Biochemist: The target is RusA from Sphingomonadaceae, an endodeoxyribonuclease of a family that resolves Holliday junctions, and the binder is a nanobody.

Target sequence: MMEFSFTVPGVPVGKGRPRFVKATGRAYTPEKTASYESLIAYAASQAMRGAQPINAPIGIKVQAVFPIPASWTKKRKESAVWHTSKPDGDNILKALGDALNGIVWADDSQVARTSIAKVYGDVPGLHVFVEALGV

Starting nanobody: DVQLQESGGGSVQAGGSLTLSCTASGLVDYLDVFGWYRQAPGKERELIATILSNGTKYYKDSVQGRFIITRDNTGDNTKSTVTLQMNRLKPEDTAVYYCNTFDSEEKAFTWGQGTRVTVSS

Where is the site?

Structural biologist: Mainly along the target's helical stretch from Glu31 to Gln46, with Pro9 and the loop around Ile103 alongside. Numbering is sequential along each chain, with no antibody scheme. Every structure and effect here comes from computational prediction, not measurement.

Biochemist: Our baseline is the best design so far, initially the starting nanobody. How would proline in place of its Tyr30, aspartate in place of Ser53 and tyrosine in place of Phe109 change the interaction?

Structural biologist: They are predicted to weaken it greatly, leaving no reliable pose. Originally, Ser53 hydrogen-bonds to target Ser35, Phe109 lies against target Tyr42, Ser45 and Gln46, and Tyr30 makes no steady contact. No single mutation can be blamed.

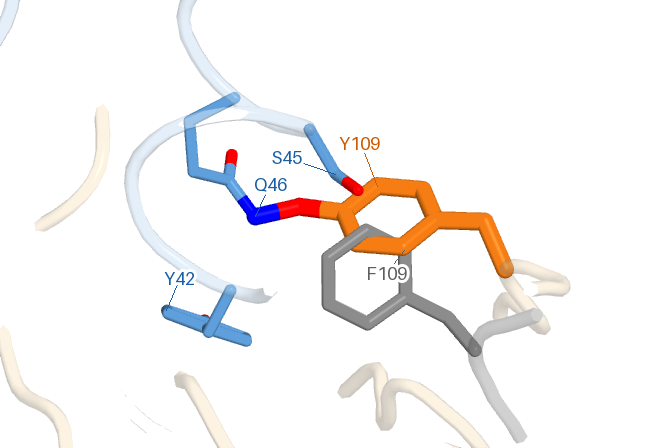
Tyrosine in place of Phe109 near target Tyr42, Ser45 and Gln46, with the old side chain gray, the new orange and target residues blue. Each close-up shows one of several predicted models, with close polar atoms joined by dashes; only those that persist from model to model count as bonds in the text.

Biochemist: With tryptophan in place of Tyr30, glutamate in place of Asn100 and tyrosine in place of Phe102, would binding suffer?

Structural biologist: Yes, predicted binding suffers badly, and the pose becomes uncertain. Asn100 normally hydrogen-bonds to target Tyr42, while Phe102 nestles among target Ala41, Tyr42, Ser45 and Ile103. Added bulk or charge may disturb that patch.

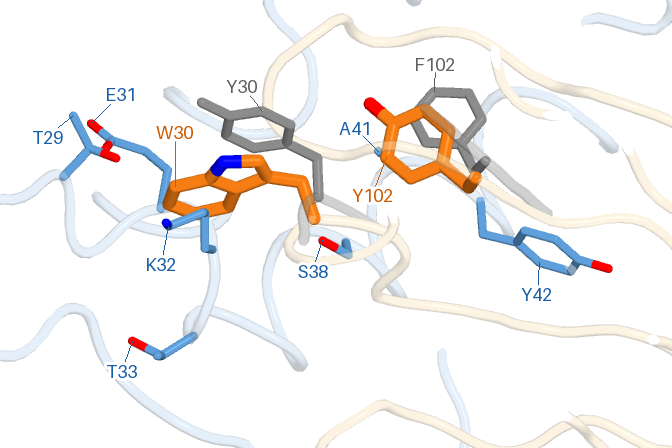
Tyrosine in place of Phe102 and tryptophan in place of Tyr30, overlaid on the earlier pose near target Lys32, Ser38 and Tyr42.

Biochemist: Evaluate arginine in place of Asn100: better, worse or equivalent?

Structural biologist: A far worse binder in the prediction, with no dependable placement. This mutation stands alone, so a long, charged side chain apparently fits poorly where the compact amide meets target Tyr42.

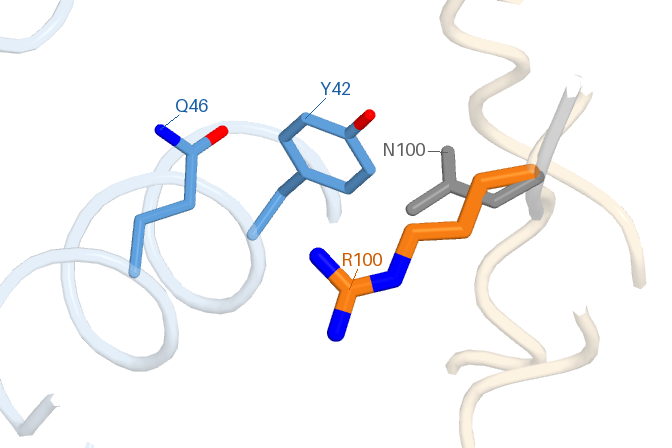
Arginine in place of Asn100, overlaid on the earlier pose beside target Tyr42 and Gln46.

Biochemist: Do asparagine in place of Ser53 and isoleucine in place of Phe109 weaken or strengthen the association?

Structural biologist: They strengthen it greatly in the model, and this variant becomes the baseline. Asn53 only grazes target Ser35, but binder Asn54 takes over the hydrogen bond. Ile109 keeps the ring's three partners, so an aromatic seems unnecessary there. Either mutation could drive the gain.

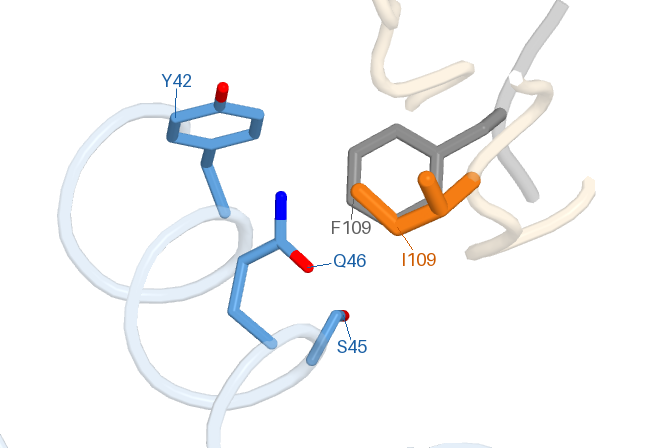
Isoleucine in place of Phe109, with target Tyr42, Ser45 and Gln46.

Biochemist: Judge asparagine in place of Tyr58, tryptophan in place of Phe102 and lysine in place of Ser104: does binding drop?

Structural biologist: No, predicted binding climbs, and all three carry forward. Trp102 keeps the old contacts and adds target Ser38, which Lys104 also brushes. Asn58 retains target Pro9 but gives up Gly10 and Leu39. The larger indole may cover the helix better, though its contribution isn't isolated.

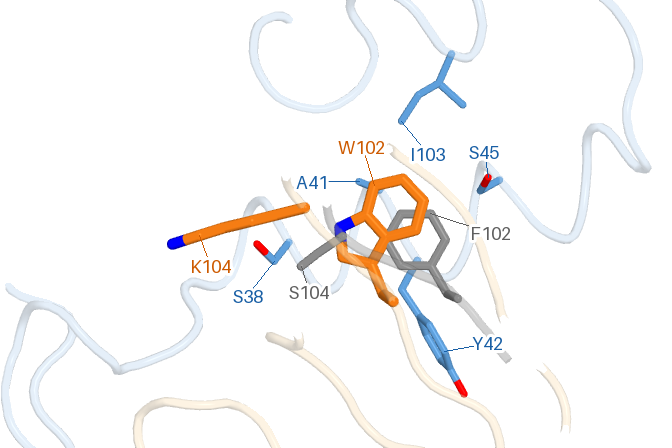
Tryptophan in place of Phe102 and lysine in place of Ser104, with target Ser38, Ala41, Tyr42, Ser45 and Ile103.

Biochemist: What's the effect of glycine in place of Thr50, glutamate in place of Asn100 and proline in place of Lys107?

Structural biologist: Strongly negative, as modelled, with no trustworthy pose. In the baseline, Asn100 hydrogen-bonds to target Tyr42 and Gln46, and Lys107 to the backbone of target Asn101, while Thr50 makes only glancing contact. Glutamate and proline plausibly disrupt those bonds.

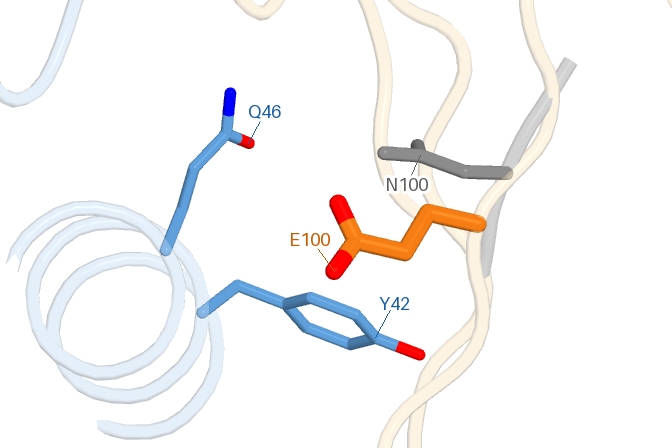
Glutamate in place of Asn100, with target Tyr42 and Gln46.

Biochemist: How would serine in place of Asn53, aspartate in place of Asn54 and valine in place of Ile109 change things?

Structural biologist: They are predicted to strengthen binding, giving a new baseline. The two asparagines have been sitting around target Lys32 to Ala34. Now Ser53 and the Asp54 backbone both hydrogen-bond to target Ser35, and Asp54 touches target Glu31. Val109 keeps target Gln46 but loses Tyr42. Better anchoring of CDR2 may explain the gain.

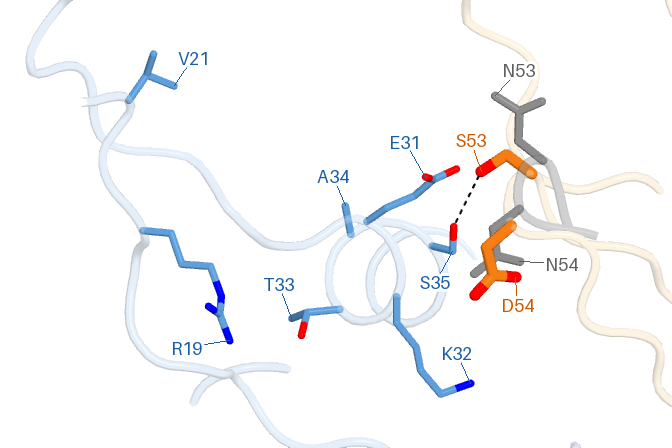
Aspartate in place of Asn54 and serine in place of Asn53, with target Glu31 through Ser35.

Biochemist: With isoleucine in place of Val33, tyrosine in place of Phe34 and glycine in place of Asn58, would binding suffer?

Structural biologist: Yes, severely, by the prediction. Ile33 still meets target Ser38, Leu39 and Tyr42, and position 34 remains peripheral. But Gly58 loses target Pro9, binder Leu52 leaves target Leu39, and Ser53 loses its hydrogen bond. New contacts elsewhere apparently don't compensate.

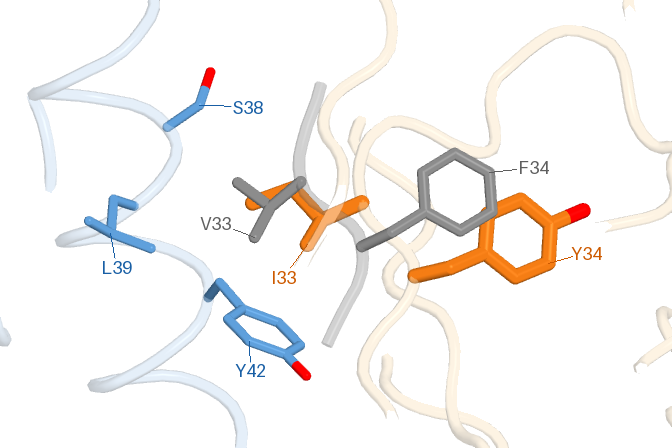
Isoleucine in place of Val33 and tyrosine in place of Phe34, with target Ser38, Leu39 and Tyr42.

Biochemist: Evaluate leucine in place of Thr50, aspartate in place of Leu52 and methionine in place of Trp102.

Structural biologist: A much worse predicted binder, without a settled pose. Leu52 normally rests against target Ser35 and Leu39. Putting charge beside that leucine could be costly, as could losing the broad Trp102 ring.

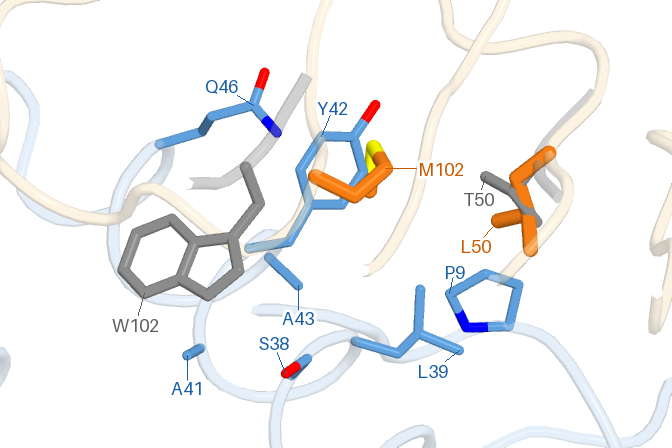
Methionine in place of Trp102 and leucine in place of Thr50, overlaid on the earlier pose near target Pro9, Leu39 and Tyr42.

Biochemist: Do threonine in place of Leu52, phenylalanine in place of Asn58 and threonine in place of Glu106 weaken or strengthen the association?

Structural biologist: Neither, in the model, so the baseline stays. Thr52 trades nonpolar contact for a hydrogen bond to target Ser35, while binder Thr50 picks up target Leu39. Phe58 meets target Pro9 as asparagine does, and position 106 stays clear. The exchanges seem to balance.

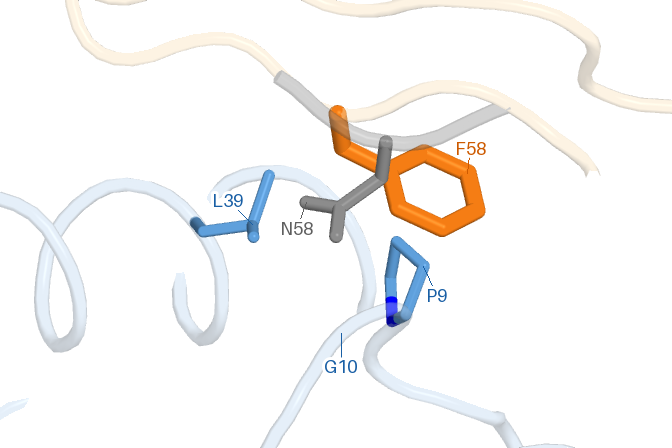
Phenylalanine in place of Asn58, with target Pro9, Gly10 and Leu39.

Biochemist: Judge asparagine in place of Leu52, proline in place of Thr56 and proline in place of Asn100: does binding drop?

Structural biologist: Yes, predicted binding drops sharply. Asn52 hydrogen-bonds to target Ser35 but abandons Leu39. Pro100 keeps only a backbone bond to target Tyr42, and both it and binder Tyr37 lose their bonds to target Gln46, which may matter. Position 56 makes no steady contact either way.

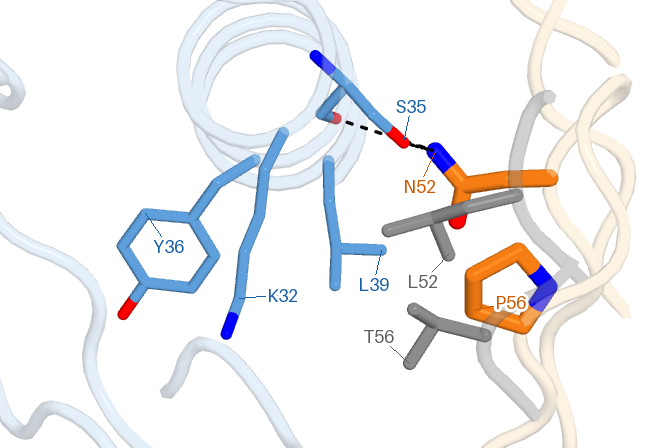
Asparagine in place of Leu52 and proline in place of Thr56, with target Lys32, Ser35, Tyr36 and Leu39.

Biochemist: What's the effect of glycine in place of Asp54 and aspartate in place of Asn100?

Structural biologist: Negative, in the prediction. Asp100 preserves the bonds to target Tyr42 and Gln46, while Gly54 almost lets go of target Glu31 and Ser35. Either that looser hold or the new charge could be responsible.

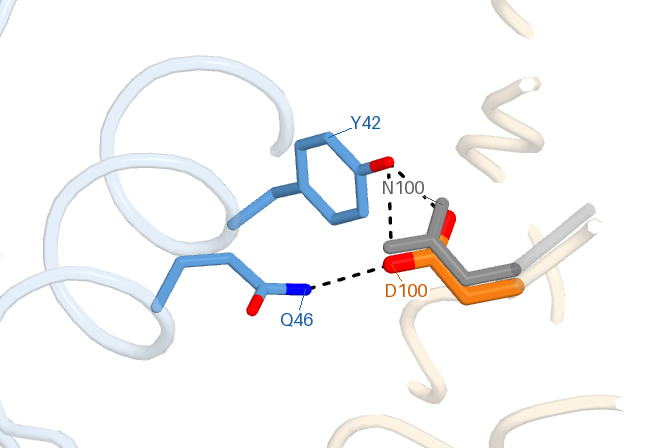
Aspartate in place of Asn100, with target Tyr42 and Gln46.

Biochemist: How would serine in place of Asp32, threonine in place of Leu52 and aspartate in place of Glu105 change the interaction?

Structural biologist: They are expected to weaken it. Position 32 loses its hydrogen bond to target Ser38, Thr52 keeps only target Leu39, and position 105 remains out of contact. Binder Trp102 also slips from target Ser45 and Ile103, suggesting a wider shift.

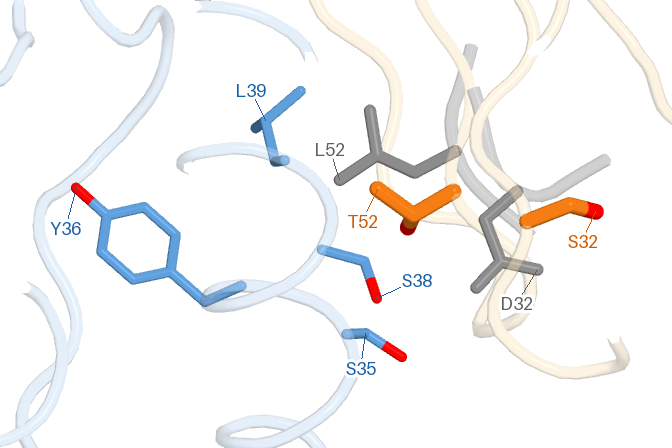
Threonine in place of Leu52 and serine in place of Asp32, with target Ser35, Tyr36, Ser38 and Leu39.

Biochemist: With tyrosine in place of Leu52 and glutamine in place of Lys107, would binding suffer?

Structural biologist: Yes, heavily, and the prediction finds no convincing pose. The ring may crowd target Ser35 and Leu39, or glutamine may miss lysine's bond to the target Asn101 backbone.

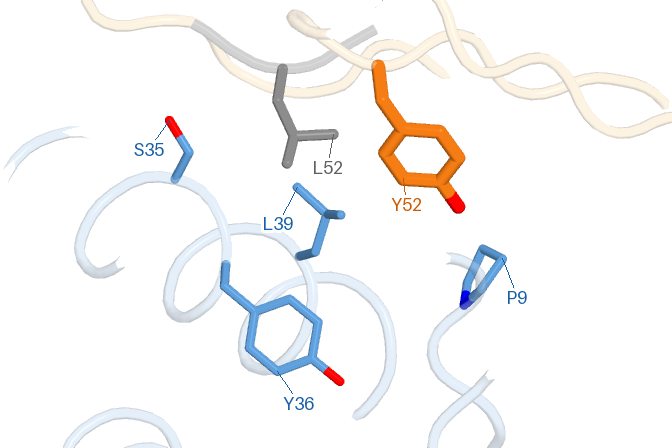
Tyrosine in place of Leu52, with target Pro9, Ser35, Tyr36 and Leu39.

Biochemist: Evaluate tryptophan in place of Asn100.

Structural biologist: A far worse predicted binder, with no reliable placement. The indole probably lacks room and cannot reproduce the amide's bonds to target Tyr42 and Gln46.

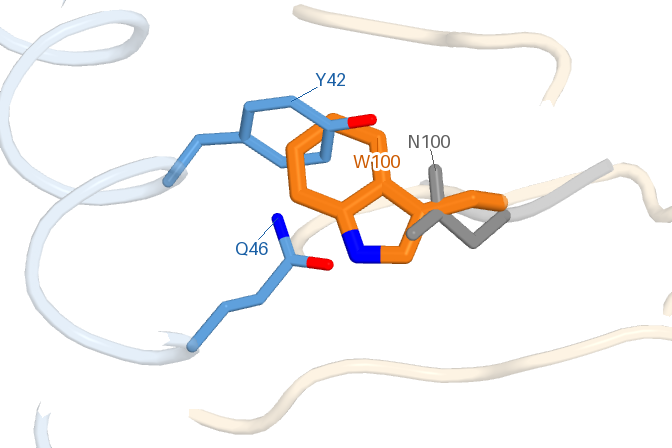
Tryptophan in place of Asn100, overlaid on the earlier pose beside target Tyr42 and Gln46.

Biochemist: Does serine in place of Asp32, alone, weaken or strengthen the association?

Structural biologist: It strengthens the modelled association and joins the baseline. This time serine keeps the hydrogen bond to target Ser38. Perhaps a small, neutral hydroxyl is easier to bury than a carboxylate. Its earlier setback apparently depended on the accompanying mutations.

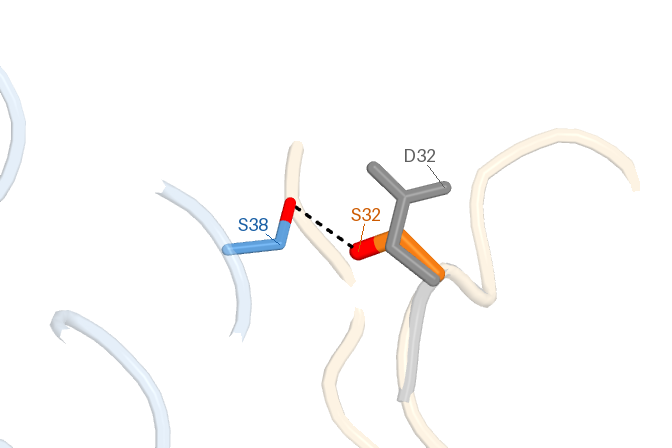
Serine in place of Asp32, with target Ser38.

Biochemist: Judge lysine in place of Val33, tyrosine in place of Asp54 and serine in place of Asn100: does binding drop?

Structural biologist: Yes, predicted binding falls steeply, and the pose is unresolved. Lysine puts charge where valine meets target Leu39 and Tyr42, tyrosine adds bulk near target Ser35, and serine may be too short to bridge target Tyr42 and Gln46. Any could contribute.

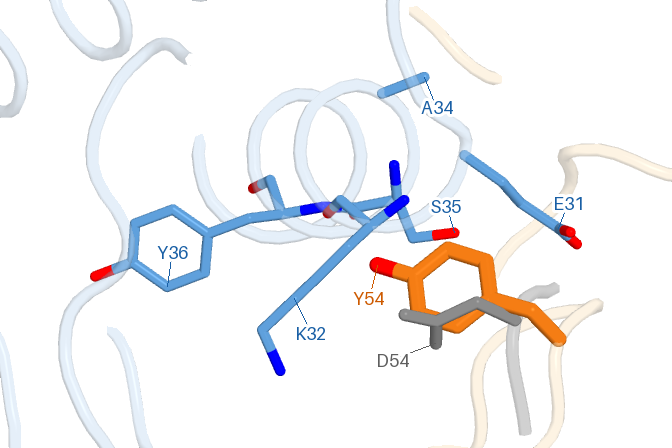
Tyrosine in place of Asp54, overlaid on the earlier pose near target Glu31, Lys32 and Ser35.

Biochemist: What's the effect of glycine in place of Tyr30, threonine in place of Leu52 and threonine in place of Glu106?

Structural biologist: Neutral, as computed, so the baseline stands. Positions 30 and 106 make no steady contact before or after. Thr52 loses target Ser35 but keeps Leu39, which binder Thr50 now also touches, perhaps compensating.

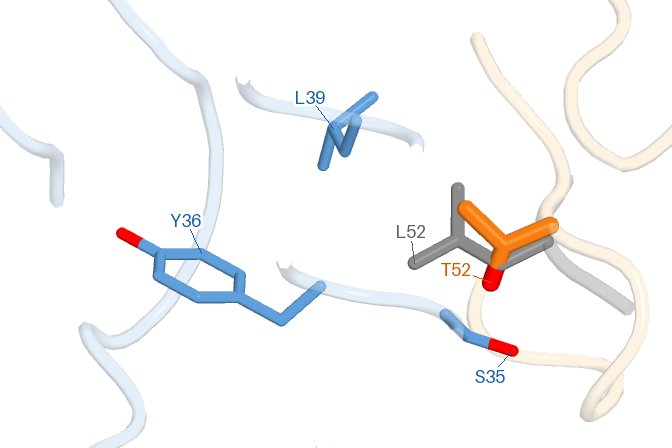
Threonine in place of Leu52, with target Ser35, Tyr36 and Leu39.

Biochemist: Which design comes out best?

Structural biologist: The one carrying Ser32, Asp54, Asn58, Trp102, Lys104 and Val109. It is predicted to bind far better than the start, with a confidently modelled interface.

Final sequence: DVQLQESGGGSVQAGGSLTLSCTASGLVDYLSVFGWYRQAPGKERELIATILSDGTKNYKDSVQGRFIITRDNTGDNTKSTVTLQMNRLKPEDTAVYYCNTWDKEEKAVTWGQGTRVTVSS

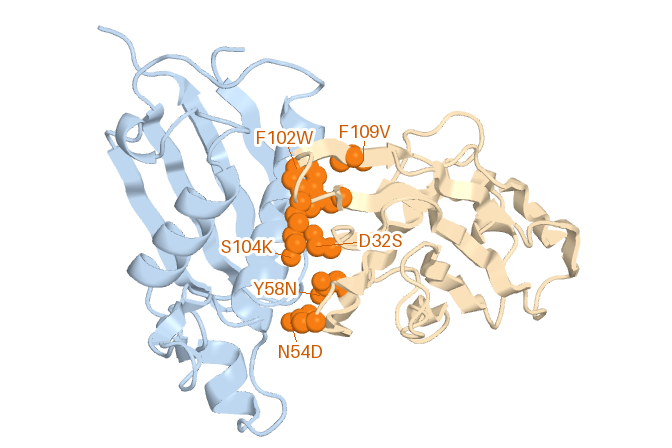
The final complex, with the target pale blue, the binder pale orange and side chains that differ from the start as orange spheres.

Biochemist: What does this target want from a binder?

Structural biologist: The predictions favor compact polar groups around a nonpolar core. Binder Asn100 and framework Tyr37 hydrogen-bond to target Tyr42 and Gln46, Ser32 to target Ser38, Ser53 and the Asp54 backbone to target Ser35, and Lys107 to the target Asn101 backbone. Val33 and Leu52 cover target Leu39, a broad aromatic at binder 102 reaches from the helix to target Ile103, and a small aliphatic suffices at binder 109.

Above all, the predictions favor keeping Asn100: arginine and tryptophan each hurt alone, and every variant replacing it fares worse. Threonine seems tolerable at binder 52, but charge at 33 or 52, a ring at 52 or 54, and glycine at 54 or 58 appear only in losing combinations, so they warrant caution without being individually to blame.